Interviewer: The target is the CRISPR-associated endonuclease Cas2 from Candidatus Kaiserbacteria: MPLPRPRRWDRRWRIIIFDIPEKKKNVRDRVRALVQRLGFFRLQHSVWVYPYDCEEIITLLKSDLKLGSQLLYMIVDAIEYDKPIREHFDLPLDR

The starting minibinder is: SPEELFLLVADLLSMLSEEELKKIKARWERRVRETPPGSQANFIARVVLRNAEILLKQIERAKRQ

Here is the predicted structure of the unmutated complex.
């Protein structure tokens, strides 16, 4: 079996923002623990960032767990002051 | 750790009905087939699928006992 090509960072960020209501606190805490274990970087209380494709996690959260209305998913070209994020993920530092 | 991720997914899926778990099993069976072995996508799909399988077996055993 041929080896897959080395993964490269496409220089884009995958951002998840949660707006899970207080009555679902137990779901919110479990989702936060999952996202943290998967290695997402926490930008702010409800804002998480990942540099690589995470379509499977988005499908699990939005479709299987029915959090589609309580989760905003974005792919963005840039985050200001992103050097700490690049350092966290061992990504190229452009200065 | 892989064990911790497995348990976190189990906690989330345990809140779902048998019918929801059957749909999840079918979805993630397809995703395992569609993703390259050894990829992160395949790994995550296998974790979700295995959890759904275990929960469905537990439900089925409870019906028979």
């Amino acid at each position: 079996m041929p080896l897959p090509r080395p993964r490269r960072w496409d220089r884009r960020w995958r951002i998840i923002i949660f707006d899970i209501p207080e009555k679902k606190k137990n779901v919110r805490d479990r989702v936060r623990a999952l996202v943290q274990r998967l290695g997402f970087f926490r930008l702010q209380h409800s804002v998480w960032v990942y540099p690589y494709d995470c379509e499977e996690i988005i499908t699990l959260l939005k479709s299987d767990l029915k959090l589609g209305s309580q989760l905003l998913y974005m792919i963005v070209d840039a985050i200001e002051y992103d050097k700490p994020i690049r350092e966290h993920f061992d990504l190229p530092l452009d200065r | 750790s892989p064990e911790e991720l497995f348990l976190l997914v189990a906690d989330l899926l345990s809140m779902l009905s048998e019918e929801e778990l059957k749909k999840i099993k079918a979805r993630w069976e397809r995703r395992v087939r569609e993703t390259p072995p050894g990829s992160q996508a395949n790994f995550i799909a296998r974790v979700v699928l295995r959890n759904a399988e275990i929960l469905l077996k537990q439900i089925e055993r409870a019906k028979r006992q």

Designer: All structures here, and all judgments of whether binding rises, falls or holds, are computed rather than measured.

Interviewer: Is binding diminished in the binder's Val48→Thr variant?

Designer: Yes, predicted binding is diminished. Val48, in the third helix, rests against the target's Leu60, whereas threonine only grazes Leu60 and Asp64. The two are similar in size, so a hydroxyl probably suits this greasy spot less than a methyl.

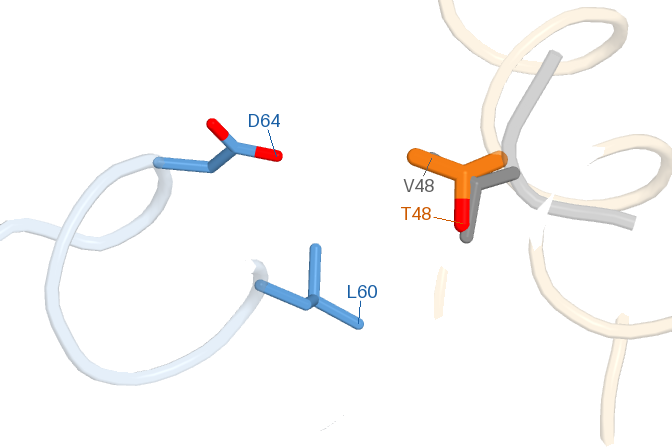
Val48→Thr beside the target's Leu60 and Asp64, with the old side chain gray, the new one orange and target residues blue. In every panel, a dashed line is a polar contact in that particular model; some don't hold up in repeat predictions, and the text doesn't count them.

Interviewer: Does Trp28→Ser/Ile44→Asn weaken the interaction?

Designer: Yes, it is predicted to weaken. Trp28, in the second helix, covers the target's Glu56, Thr59 and Leu60 and hydrogen-bonds to Asp64; serine makes no lasting contact. In the third helix, Asn44 keeps the target's Ile57 but loses Glu56. Reduced coverage may be responsible, through either substitution.

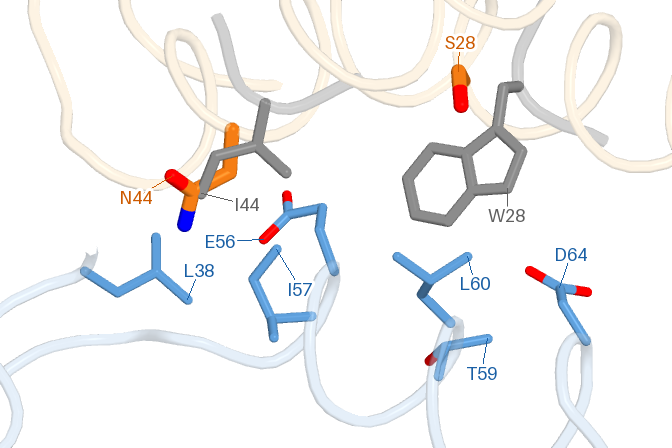
Trp28→Ser/Ile44→Asn with the target's Glu56, Ile57, Thr59, Leu60 and Asp64.

Interviewer: Should Glu4→Met/Ala41→Met bind worse than the incumbent?

Designer: Yes, far worse in the prediction, with no reliable bound arrangement. Glu4, in the first helix, forms a salt bridge with the target's Arg37, which methionine cannot do. Ala41, in the third, lies against the target's Glu56 and may lack room to grow. Either could matter.

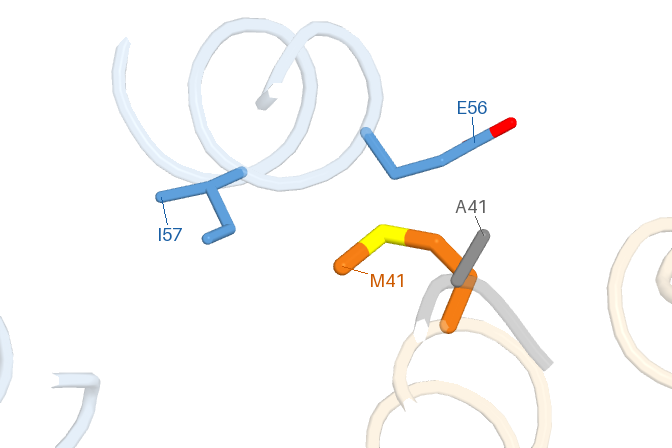
Ala41→Met with the target's Glu56 and Ile57.

Interviewer: Should I prioritize Leu16→Phe/Ile24→Arg?

Designer: No, predicted binding falls sharply. Leu16, in a loop, brushes the target's Asp64 and Leu65, and Ile24, in the second helix, lies against Asp64. Both replacements are bulkier, but the variant cannot be placed with confidence, so crowding is only a guess.

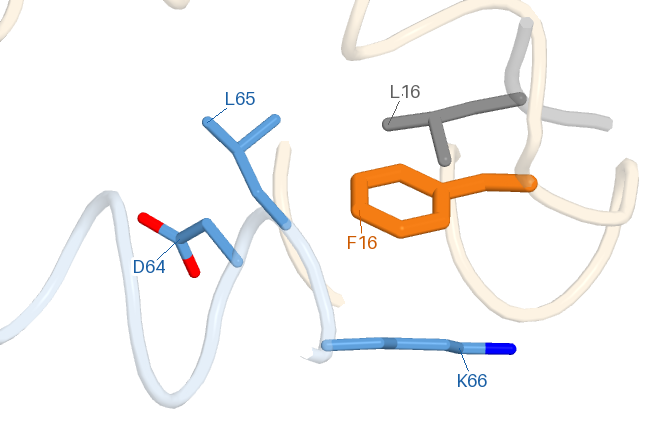
Leu16→Phe with the target's Asp64, Leu65 and Lys66.

Interviewer: Should I expect Arg31→Ser to leave binding intact, or change it?

Designer: Expect it to stay about intact. Arg31, in the second helix, forms a salt bridge with the target's Glu56, while serine has no stable contact. That bridge appears dispensable here, and the starting design remains the incumbent.

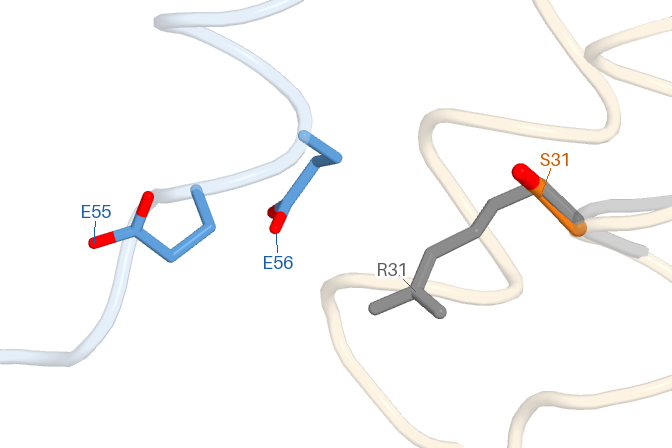
Arg31→Ser with the target's Glu55 and Glu56.

Interviewer: Is binding diminished with Glu20→Gln?

Designer: No, it is computed to be about the same, and the incumbent stays. Glu20, in the second helix, pairs with the target's Lys66, which neutral glutamine scarcely reaches. New contacts from the binder's Pro2 and Leu16 to the target's Met1 and Leu65, respectively, may compensate.

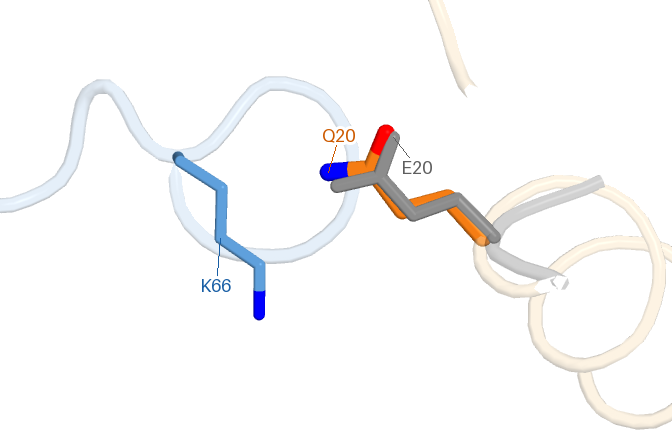
Glu20→Gln with the target's Lys66.

Interviewer: Does Asp11→Pro/Leu16→Pro weaken the interaction?

Designer: Yes, severely in the model, which finds no convincing complex. Asp11 ordinarily meets the target's Arg30 from within the first helix. Proline cannot donate a backbone hydrogen bond and could distort that helix, though it might also constrain the loop at 16.

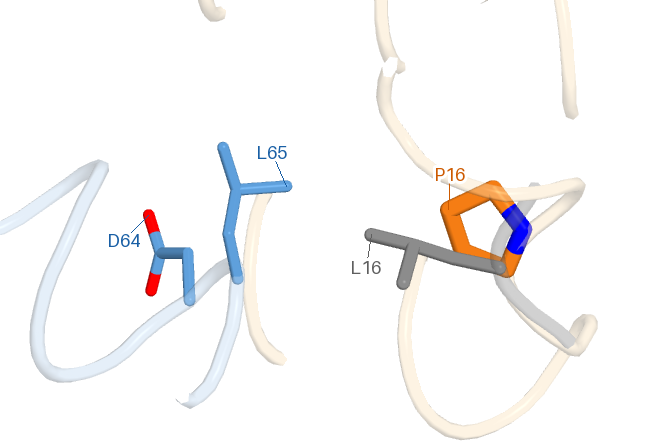
Leu16→Pro, laid onto the earlier design's pose, with the target's Asp64 and Leu65.

Interviewer: Should Ala41→Val bind worse than the incumbent?

Designer: Yes, it is predicted to bind far worse. Valine still touches the target's Glu56, but the binder's Ile44 loses that residue and Trp28 loses the target's Thr59. Although new contacts form near the target's N-terminus, I infer that the branched side chain wedges its neighbours away.

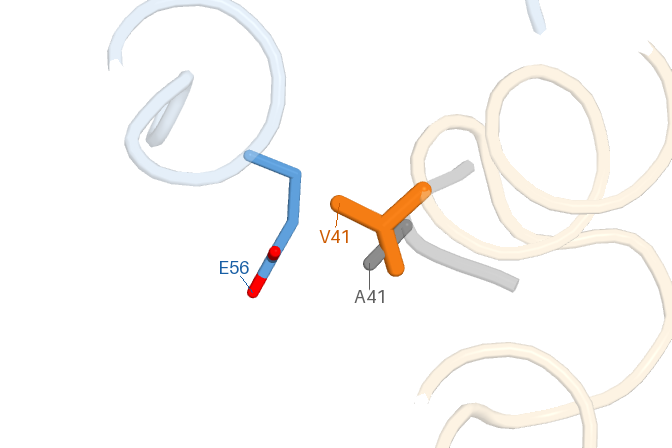
Ala41→Val with the target's Glu56.

Interviewer: Should I prioritize Glu20→Asp?

Designer: Yes, predicted binding rises, and this becomes the incumbent. Aspartate keeps the salt bridge with the target's Lys66 while giving up glutamate's additional packing there. A shorter side chain may cost less to immobilize, but the contacts alone don't explain the gain.

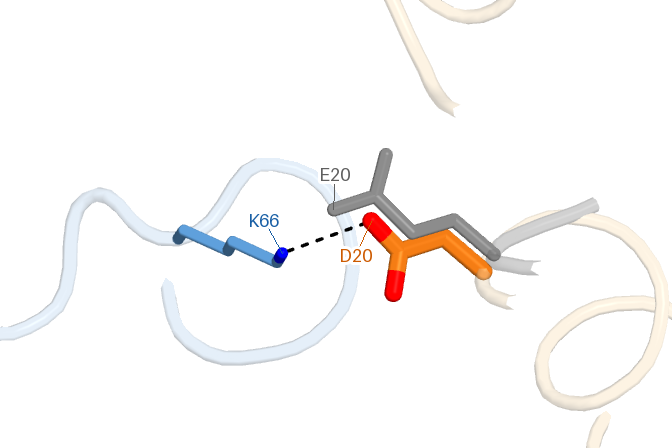
Glu20→Asp with the target's Lys66.

Interviewer: Should I expect Leu12→Glu/Ala41→Glu to leave binding intact, or change it?

Designer: Expect a large change for the worse, with no trustworthy docking. Leu12, in the first helix, nestles among the target's Arg30, Leu34 and Leu65. The variant puts one negative charge by those leucines and another by the target's acidic Glu56, both plausibly costly.

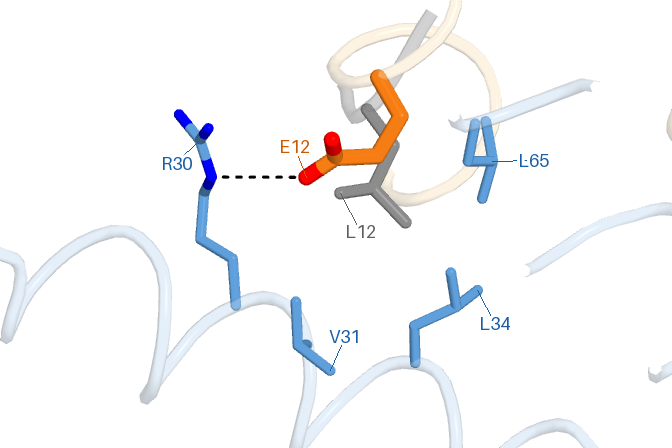
Leu12→Glu with the target's Arg30, Val31, Leu34 and Leu65.

Interviewer: Is binding diminished with Leu12→Glu alone?

Designer: Yes, predicted binding is greatly diminished, again without a dependable complex. So this substitution suffices by itself. Burying a carboxylate between leucines probably costs more than the target's nearby Arg30 could repay.

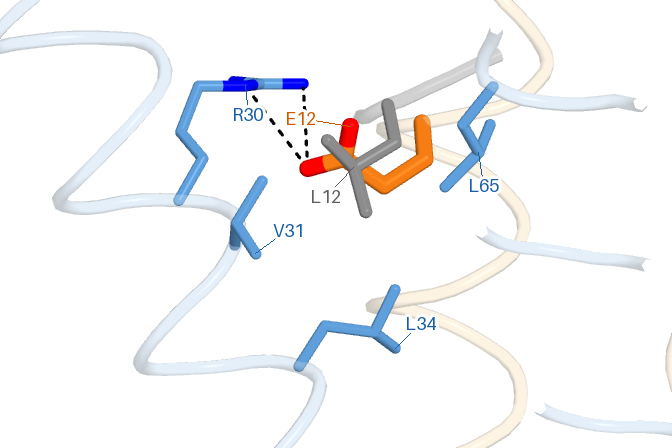
Leu12→Glu with the target's Arg30, Val31, Leu34 and Leu65.

Interviewer: Does Glu4→Arg/Leu8→Phe weaken the interaction?

Designer: Yes, the prediction is much weaker. Arg4 replaces the salt bridge with a like charge beside the target's Arg37. One helical turn along, Leu8 touches the target's Ala33, Leu34 and Arg37, whereas phenylalanine misses Leu34. Repulsion and poorer fit may both contribute.

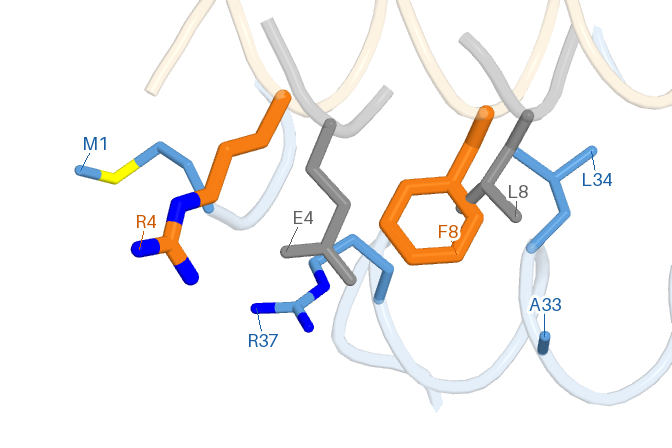
Glu4→Arg/Leu8→Phe with the target's Met1, Ala33, Leu34 and Arg37.

Interviewer: Should Gln40→Ala bind worse than the incumbent?

Designer: No, it is predicted to bind better, and it takes over as incumbent, retaining Asp20. Gln40, in the third helix, hydrogen-bonds to the target's Arg7 and Tyr50. Alanine instead sits against the target's Pro4, and the binder's Ile44 gains the target's Leu3. Closer nonpolar contact seems to outweigh the hydrogen bonds.

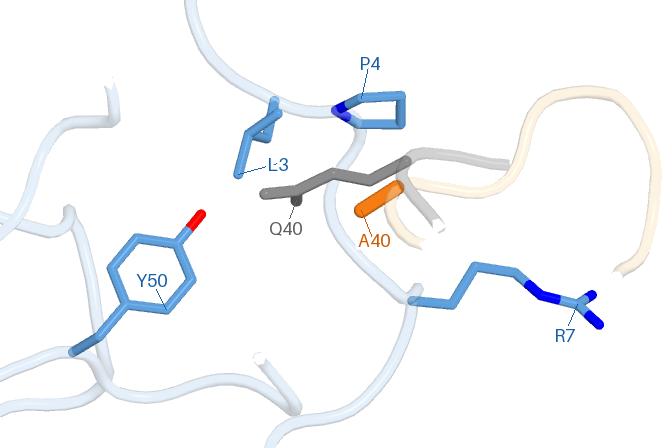
Gln40→Ala with the target's Leu3, Pro4, Arg7 and Tyr50.

Interviewer: Should I prioritize Glu4→Phe/Val48→Ala?

Designer: No, predicted binding falls. Phenylalanine leans on the target's Arg37 without a salt bridge, and alanine no longer reliably reaches the target's Leu60. That echoes the threonine result at 48, but the two effects cannot be separated.

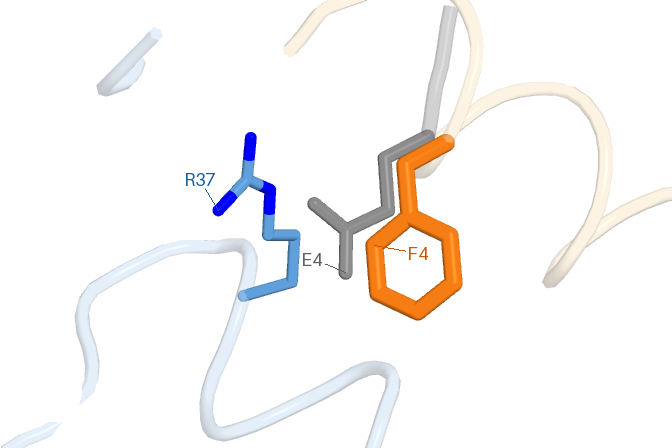
Glu4→Phe with the target's Arg37.

Interviewer: Should I expect Leu8→Met/Trp28→Lys to leave binding intact, or change it?

Designer: Expect a change for the better; both substitutions join Asp20 and Ala40 in the incumbent. Methionine keeps all of leucine's contacts. Lysine trades tryptophan's broad coverage for salt bridges with the target's Glu56 and Asp64, which serine could not offer. The binder's Ala45 also replaces Ala41 against Glu56. Charge pairing is a plausible explanation, but neither substitution is isolated.

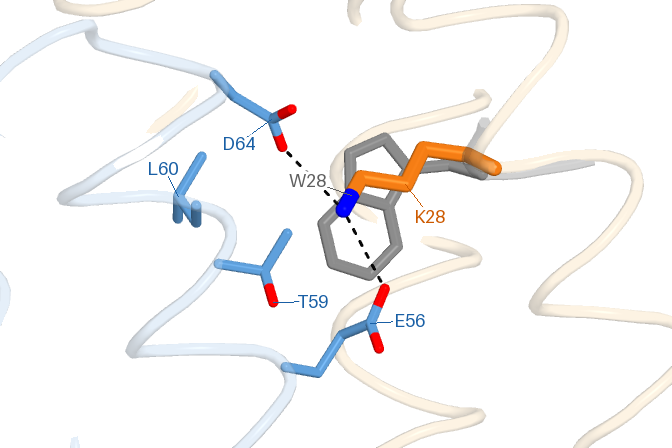
Trp28→Lys with the target's Glu56, Thr59, Leu60 and Asp64.

Interviewer: Is binding diminished with Leu12→Phe?

Designer: Yes, predicted binding drops steeply. Phenylalanine keeps leucine's partners and adds the target's Val31, yet the binder's Met15, Ala45 and Val48 lose the target's Val27, Glu56 and Leu60, respectively. The ring may prop the interface open. Together with the glutamate result, this suggests that both size and polarity matter here.

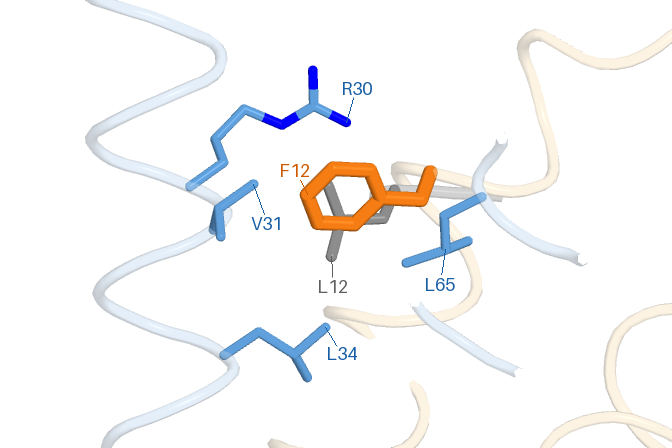
Leu12→Phe with the target's Arg30, Val31, Leu34 and Leu65.

Interviewer: Which design comes out best overall?

Designer: The one carrying Leu8→Met/Glu20→Asp/Trp28→Lys/Gln40→Ala, predicted to bind far better than the start: SPEELFLMVADLLSMLSEEDLKKIKARKERRVRETPPGSAANFIARVVLRNAEILLKQIERAKRQ

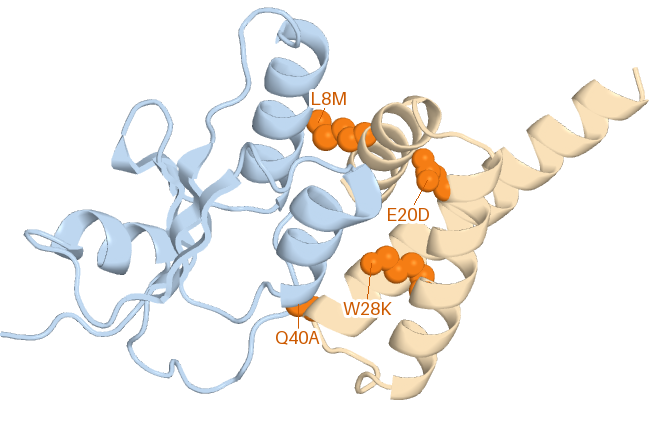
The final complex, with the target pale blue, the binder pale orange and side chains that differ from the start as orange spheres.

Interviewer: What does this target want from a binder?

Designer: The predictions favor snug nonpolar contacts bordered by complementary charges. On the binder, that means leucine at 12 against the target's Leu34 and Leu65, methionine or leucine at 8, isoleucine at 44, and valine at 48 against the target's Leu60. Alanine suits 40, near the target's N-terminus, and 41, where every larger replacement appears in a much poorer variant.

For charges, they favor aspartate at 20 facing the target's Lys66, lysine at 28 between its Glu56 and Asp64, and glutamate at 4 facing its Arg37, although the evidence at 4 and 28 comes only from paired substitutions. The binder's Arg31 looks optional.

They disfavor an acid or a bulky ring at 12, extra bulk at 41 and polarity at 48. Less certainly, they argue against proline within the first helix and a positive charge beside the target's Arg37.